Side-chain swaps in a minibinder directed at an AraC-type DNA-binding protein

The target was an AraC-type DNA-binding protein from Gammaproteobacteria, or possibly one domain of it: MDDDLRAPERLTTTPYSPETANHHTQQVMMRYYEAWWQRDLDGLLALYSPTVEYNDFFQGCRIAPDALRDYLSACLSTTAEDTLHYTDRLRVDGDTATLQYQTPLSGSDSQAMICCCEVVTVCDGMITRVNEYASLLSQPQEKGSPSELDHRAASQRLGLSARQLSIMADDIQHYFTQQHPHLNADLNLVQVATATGYTRNQISFFLNHVMGCSFYQYLNRLRLRHVLTQWNDGKYSSKRIDDDAKAAGFHSLSTFYRCFREETGLSPKSYLQQKIAKKAD

The starting design was a helical minibinder of 92 residues: SDDEEADILRQYLRFIAQILANIKKDQRELPASRAREIDRAVGRSPDADPDELRDLLDDALAEVEVALEPLPEPARRRILRRIEQFGRLFFG

Predicted starting complex, target first:
Amino acid sequence: MDDDLRAPERLTTTPYSPETANHHTQQVMMRYYEAWWQRDLDGLLALYSPTVEYNDFFQGCRIAPDALRDYLSACLSTTAEDTLHYTDRLRVDGDTATLQYQTPLSGSDSQAMICCCEVVTVCDGMITRVNEYASLLSQPQEKGSPSELDHRAASQRLGLSARQLSIMADDIQHYFTQQHPHLNADLNLVQVATATGYTRNQISFFLNHVMGCSFYQYLNRLRLRHVLTQWNDGKYSSKRIDDDAKAAGFHSLSTFYRCFREETGLSPKSYLQQKIAKKAD
Amino acid sequence: SDDEEADILRQYLRFIAQILANIKKDQRELPASRAREIDRAVGRSPDADPDELRDLLDDALAEVEVALEPLPEPARRRILRRIEQFGRLFFG
């Protein structure tokens, strides 16, 4: 800044105009969006004032400016932005902008999502305040095992921001879809924590508050879907039902038959008989 | 204002050019020359009004569709969604 500050900068910044202020704020927010999309940590950090006030109301904490790099780095993922859906256009009023968006959480079959609102304040072309609000929202259910109050209390002890929760959901789903650990009948929560790098509390949060189920129920659901996928791909025989259940990680065949009926409404034999009848057509 | 809308449209066009360039990095040979053409067109139009920039934007979006044709369906959907999100977020 060949700061001959007295001539050109005073002329460009003196009169307040709502239209001019809105435009400057929007310009910053476009760069903000681009930096997030490109996962450009240095570009993102360059938009923040050195004294920025960053409030993470999902965790209930304030992020100090000297901690912001590590915080934002942990929020950047190649997959988290791919599912984000803006629910409104950018709203700008003077120096303040609001972004509203939501993202479904992987593995919940679109029954759980993080709903976010960021209120961003801009001064002199830099972000000076961020208020990030987020809530875990569930689809209507016949029974809400965790209460809505339990979601809020648990999220404040989670140790993850809303963006990091979305990343964790993706990481857990990736682990299960790529390594199929659920086919090991002896899989336990400690093994999942070790393999994914998340704490047991964080994984329990995912299961209880995102998936709405116990670890045992979660594994049985995955094991059952493995069998159903195999059979829908034509890899079935009525003589192999019990073997297929055991290969999917079910210790107890009675558990398999119960889970199967709960999911499909049919016994395994009836399900396969329908498949055989349709194939013969 | 016209000047403010033109600035937003130029940023959108440069965003599209970055998308096309990134498709090249993902093993797509065709888009690189088209991304450079968009950047040059934006650079040649410092005084263009919003209507001229909208015409460039229409052309750029058509280039994206061509560049996306050989991509697997999941990758094509992700890129198109990002373009749509930018428009929804900044233009309504």

The site comprised a helical stretch of the target from Glu19 to Gln38, loop residues between Glu81 and Leu90, and the strand residue Leu99. All structures and binding effects described here were computed, and none was measured. Each mutant was built on the best design so far, termed the reference, and compared with it. The starting design, which could not be placed reliably on the target, was the initial reference.

The first mutant changed leucine 89 to histidine, in helix 4 of the binder, and was predicted to be an inferior binder. Neither version had a dependable placement, so no contact could explain the cost of exchanging an aliphatic side chain for a polar ring.

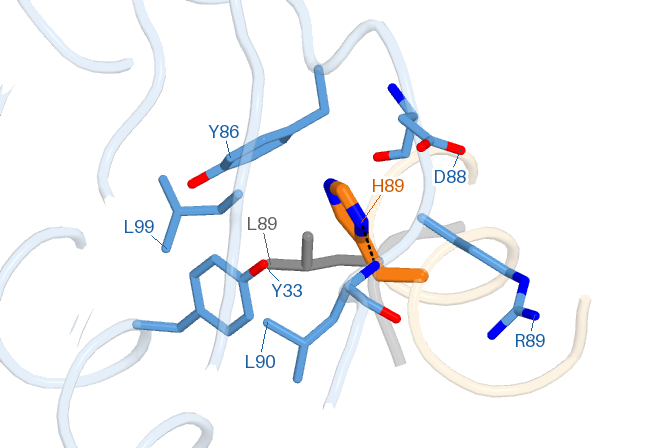
Leucine 89 (gray) to histidine (orange), with target residues Tyr33, Tyr86, Asp88, Arg89, Leu90 and Leu99 in blue. These views use one predicted model apiece and draw its polar contacts as dashes; the text counts only contacts that most of the models share.

With glutamate 4 to alanine, arginine 88 to methionine, leucine 89 to phenylalanine and phenylalanine 90 to glutamine, the binder was expected to grip the target worse. These swaps removed a charge from helix 1 and rearranged the polar and nonpolar groups at the end of helix 4. The binding mode remained uncertain, and no single swap could be blamed.

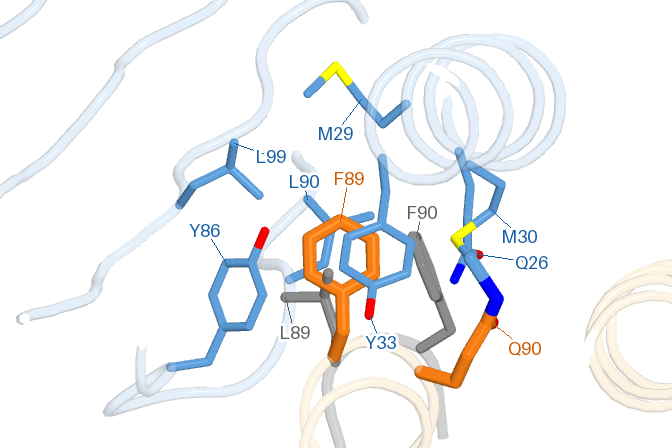
Leucine 89 to phenylalanine and phenylalanine 90 to glutamine, with target residues including Met30, Tyr33 and Leu90.

A mutant combining aspartate 7 to glutamate, phenylalanine 15 to tyrosine, arginine 81 to serine and phenylalanine 86 to glutamine seemed, by computation, to bind less strongly than the reference. Phenylalanines in helices 1 and 4 had become more polar residues, but there were no trustworthy contacts to connect this with the result.

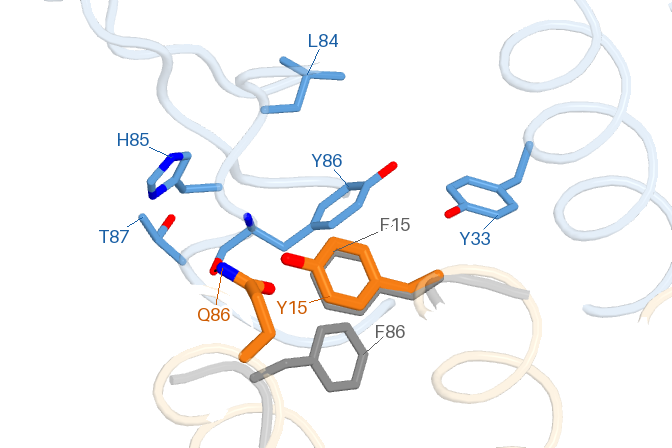
Phenylalanine 86 to glutamine and phenylalanine 15 to tyrosine, the old binder overlaid on the new pose, with target Tyr33 and Leu84 to Thr87.

For predicted binding, leucine 89 to aspartate was detrimental. The mutant had no well-defined position on the target, although the result, like that for histidine, suggested that a polar group was a poor substitute for this leucine.

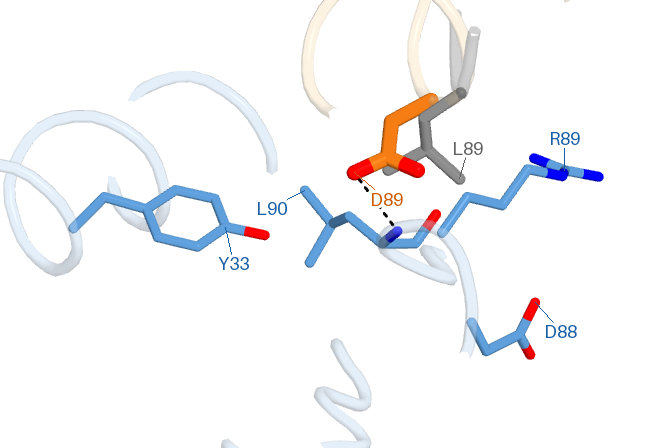
Leucine 89 to aspartate, the old binder overlaid on the new pose, with target Tyr33, Asp88, Arg89 and Leu90.

Following glutamate 4 to lysine, phenylalanine 86 to valine, arginine 88 to glutamine and leucine 89 to glutamate, the modelled complex was less stable. A charge was reversed in helix 1, while helix 4 lost hydrophobic bulk and became more acidic. With the interface unresolved, the cause remained open.

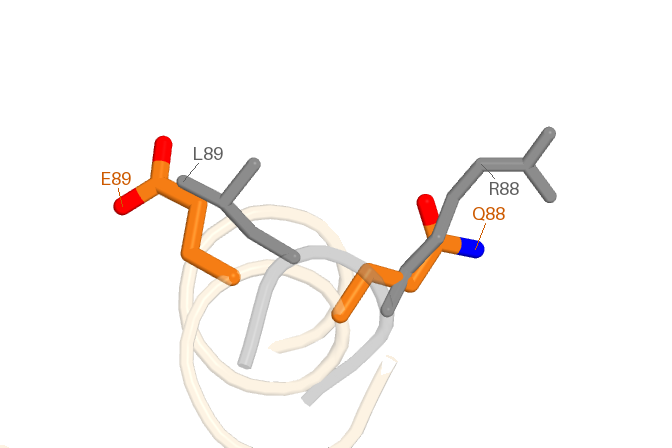
Leucine 89 to glutamate and arginine 88 to glutamine, the old binder overlaid on the new pose, with no target residue near enough to draw.

After leucine 89 to arginine, the binder showed a loss in predicted affinity, again without a credible binding mode. Histidine, aspartate and arginine had each now fared worse in isolation, which implied a preference for a nonpolar side chain over either sign of charge.

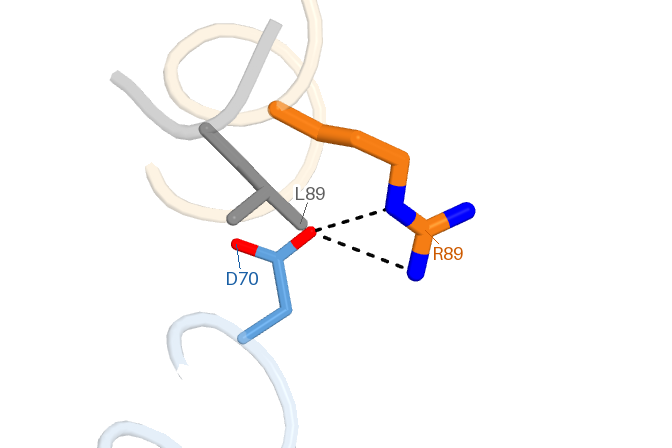
Leucine 89 to arginine, the old binder overlaid on the new pose, with target Asp70.

With phenylalanine 15 to glutamate, arginine 81 to methionine, phenylalanine 86 to proline and phenylalanine 90 to proline installed, the design was computed to be a poorer binder. No contacts could be assigned. Proline lacks the amide hydrogen that a helix needs, so distortion of helix 4 was one possible cause, and the removal of three aromatic rings was another.

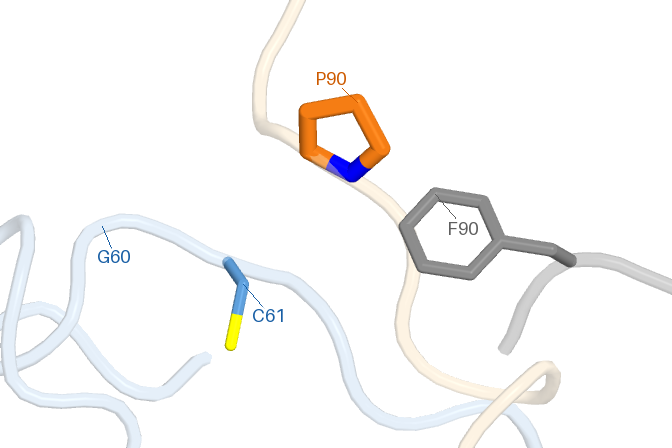
Phenylalanine 90 to proline, the old binder overlaid on the new pose, with target Gly60 and Cys61.

With glutamine 11 to phenylalanine, in helix 1, the binder was predicted to grip the target far better. A well-defined complex appeared for the first time, with the new ring resting against target Met30, Tyr33 and Glu34. As the only swap, it could be credited with the gain, probably because a phenyl ring covered the exposed methionine and tyrosine better than a flexible, polar amide could. In this complex, binder Leu89 lay among target Tyr33, Tyr86, Leu90 and Leu99, a hydrophobic setting consistent with the earlier results at that position. This mutant became the reference.

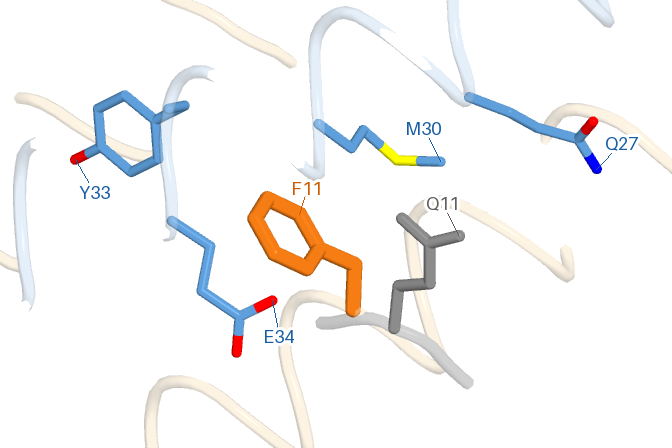
Glutamine 11 to phenylalanine, with target Gln27, Met30, Tyr33 and Glu34.

The mutant carrying phenylalanine 11 to aspartate, phenylalanine 15 to leucine, arginine 78 to lysine and glutamine 85 to histidine appeared in the model to bind less strongly than the reference. The binder shifted on the site. Asp11 hydrogen-bonded to target His23 and Gln26, leaving the patch that Phe11 had covered, and residue 15 moved from target Trp37 to Met30. In helix 4, Arg78 had lain against target Asp82, whereas Lys78 only grazed Trp37. His85 stayed beside target Tyr86 and also reached Trp37. Elsewhere, binder Asp7 lost its hydrogen bonds to target His23 and Gln27. Removal of the Phe11 ring was a likely contributor to the decline, although it was not tested alone here.

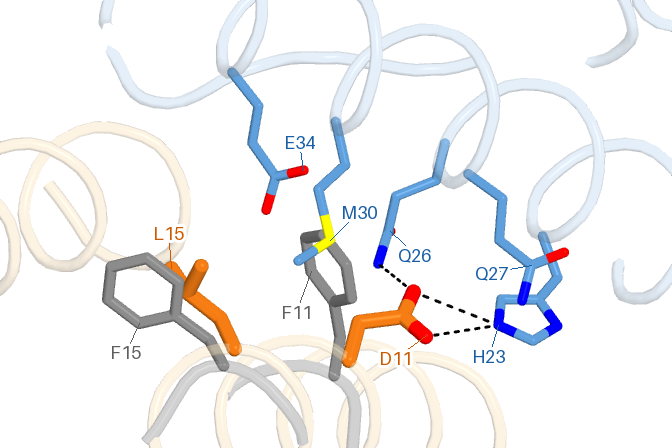
Phenylalanine 11 to aspartate and phenylalanine 15 to leucine, the old binder overlaid on the new pose, with target His23, Gln26, Gln27, Met30 and Glu34.

As far as predicted binding went, the combination of isoleucine 8 to aspartate, glutamine 18 to lysine, aspartate 55 to alanine and leucine 89 to valine was beneficial. In helix 1, Ile8 had simply leaned on target Gln26, whereas Asp8 hydrogen-bonded to His23 and Gln26 and touched Met30. Gln18 had contacted target Trp37 and hydrogen-bonded to Gln38, while Lys18 formed a salt bridge with Glu34. Both new residues thus appeared to complement polar groups on the target helix. The shorter Val89 no longer reached target Tyr33 or Leu99, but retained Tyr86 and Leu90, including a hydrogen bond between its main chain and that of Leu90. Residue 55, in helix 3, had no persistent contact in either form. Binder Phe11 extended its contacts to target Arg31, and Phe15 to Tyr33 and Glu34, while binder Asp7 released target His23 and Gln27. The gain could not be apportioned, and all four swaps passed into the reference.

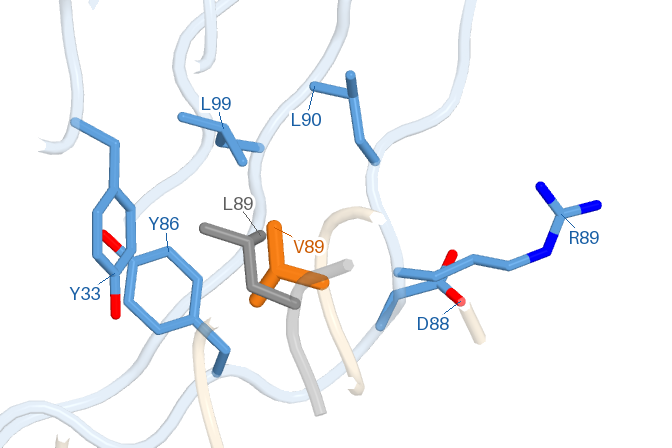
Leucine 89 to valine, with target residues including Tyr33, Tyr86, Leu90 and Leu99.

Following phenylalanine 90 to tyrosine, the complex was predicted to be far less stable. Phe90, near the end of helix 4, had nestled among target Gln26, Met29, Met30, Tyr33 and Leu90, with its backbone hydrogen-bonded to Gln26. With only a hydroxyl added, the binder could no longer be placed reliably. This largely nonpolar pocket presumably lacked either the room for that group or a partner to satisfy it.

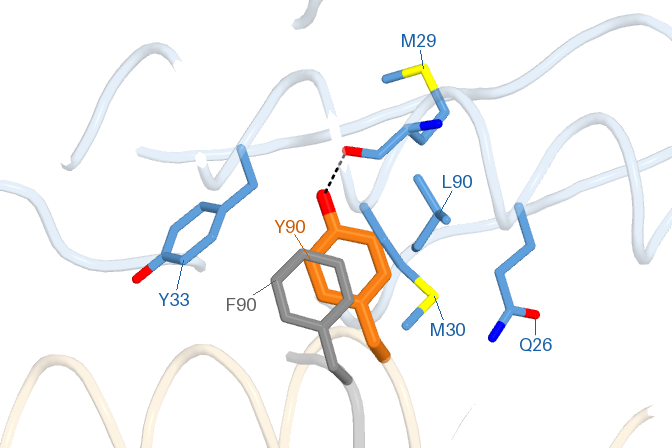
Phenylalanine 90 to tyrosine, with target Gln26, Met29, Met30, Tyr33 and Leu90.

After glutamate 4 to glutamine, arginine 81 to asparagine, arginine 88 to glutamine and valine 89 to lysine, the binder showed a large loss in computed affinity, and its position on the target became indeterminate. In the reference, Glu4 had hydrogen-bonded to target Thr20 and touched His23, while Arg81 and Arg88 had only brushed target Asp82 and Arg89, respectively. A lysine where Val89 had met target Tyr86 and Leu90 was a plausible cause, given the earlier charged swaps there, but the other changes could not be excluded.

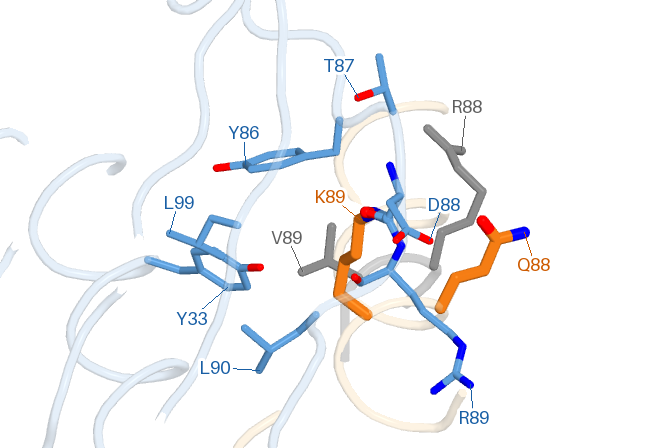
Valine 89 to lysine and arginine 88 to glutamine, with target Tyr33, Tyr86 to Leu90, and Leu99.

With glutamine 85 to glutamate installed in helix 4, the design was predicted to be a superior binder. Like the glutamine, Glu85 lay against target Tyr86 and hydrogen-bonded to its backbone and to Tyr33. It also pressed against Tyr33, to which binder Arg82 gained a hydrogen bond. Since the two side chains are almost identical in shape, the benefit may have come from the carboxylate being a stronger hydrogen-bond acceptor than the amide. The swap was retained in the reference.

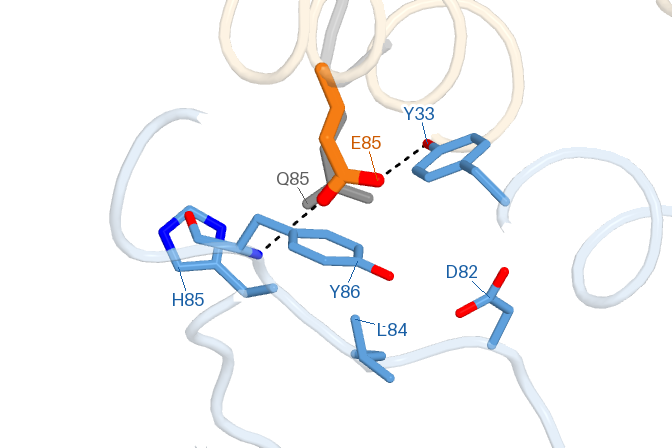
Glutamine 85 to glutamate, with target Tyr33, Asp82, Leu84, His85 and Tyr86.

With glutamate 5 to arginine, aspartate 8 to threonine, leucine 20 to tyrosine and arginine 82 to histidine, the modelled grip on the target was worse. Arg82, in helix 4, had stretched across target Tyr33 and Trp37, hydrogen-bonding to the former and forming a salt bridge with Asp82. His82 kept only the Trp37 contact. Thr8 still touched target Met30, but hydrogen-bonded to Gln27 in place of His23 and Gln26. Residues 5 and 20, in helix 1, made no lasting contact before or after. The altered interactions at positions 8 and 82 therefore offered the readiest explanation, although their effects were not separable.

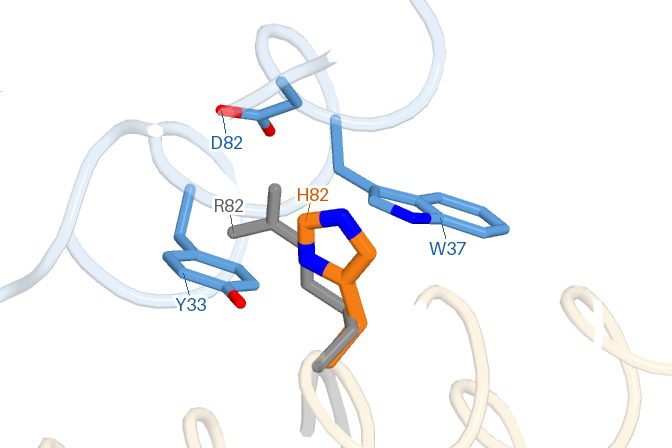
Arginine 82 to histidine, with target Tyr33, Trp37 and Asp82.

A mutant with phenylalanine 15 to histidine, isoleucine 19 to valine, glutamate 85 to methionine and phenylalanine 86 to methionine was predicted to bind far less strongly than the reference. Phe15 had covered target Tyr33, Glu34 and Trp37, whereas His15 only hydrogen-bonded to Glu34. Met85 remained against target Tyr86 but lacked the hydrogen bonds of the glutamate. Val19 preserved the contact with target Trp37, as Met86 did those with Met30 and Tyr33. In addition, binder Arg82 parted from target Tyr33, and binder Asp8 from target Met30. Much of the loss centred on Tyr33, which suggested that the swaps had jointly undone the network around it.

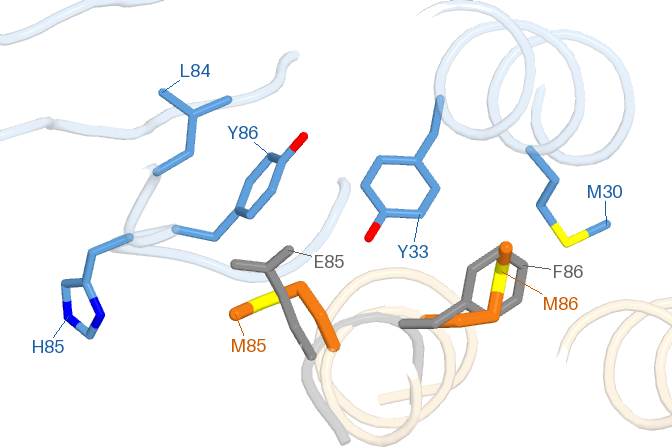
Glutamate 85 to methionine and phenylalanine 86 to methionine, with target Met30, Tyr33, Leu84, His85 and Tyr86.

In terms of expected binding, arginine 82 to lysine was about neutral, and the reference was unchanged. Lys82 lost the hydrogen bond to target Tyr33, yet still lay across Tyr33 and Trp37 and formed the salt bridge with Asp82. That hydrogen bond therefore seemed dispensable, provided that the side chain kept a long aliphatic stem and a positive tip.

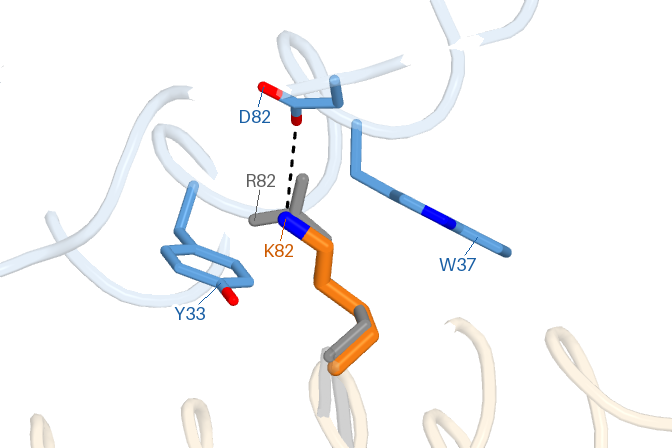
Arginine 82 to lysine, with target Tyr33, Trp37 and Asp82.

The best design overall carried six swaps: isoleucine 8 to aspartate, glutamine 11 to phenylalanine, glutamine 18 to lysine, aspartate 55 to alanine, glutamine 85 to glutamate and leucine 89 to valine. It was predicted to bind far better than the starting design, and its interface was modelled with confidence.

Its sequence was: SDDEEADDLRFYLRFIAKILANIKKDQRELPASRAREIDRAVGRSPDADPDELRALLDDALAEVEVALEPLPEPARRRILRRIEEFGRVFFG

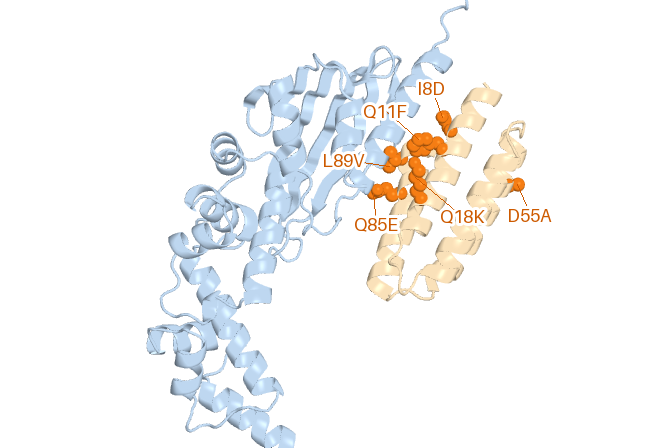
The whole final complex, with the target in pale blue, the binder in pale orange and the side chains that differ from the start as orange spheres.

Taken together, the predictions favored a hydrophobic core, supplied by binder helices 1 and 4, over target Met30, Tyr33 and Trp37. Phenylalanine at binder positions 11 and 90 had the clearest support, each from a single swap with a large effect. Phe15, Ile19 and Phe86 completed this surface, although they were varied only in combination. At position 89, the preference was for an aliphatic residue, leucine or valine, against target Tyr86 and Leu90.

Around that core, the predictions favored charged side chains with specific partners. These were glutamate at binder position 85 for target Tyr33 and the Tyr86 backbone, and arginine or lysine at position 82 for target Asp82. Less direct evidence supported aspartate at position 8 for target His23 and Gln26, and lysine at position 18 for target Glu34, while binder Glu4 and Arg78 paired with target Thr20 and Glu81, respectively, in the final model. The predictions disfavored histidine or a charge at position 89, a polar residue at position 11 and even an added hydroxyl at position 90. On the weaker evidence of combined swaps, they also argued against histidine at positions 15 and 82, methionine at position 85 and proline in helix 4.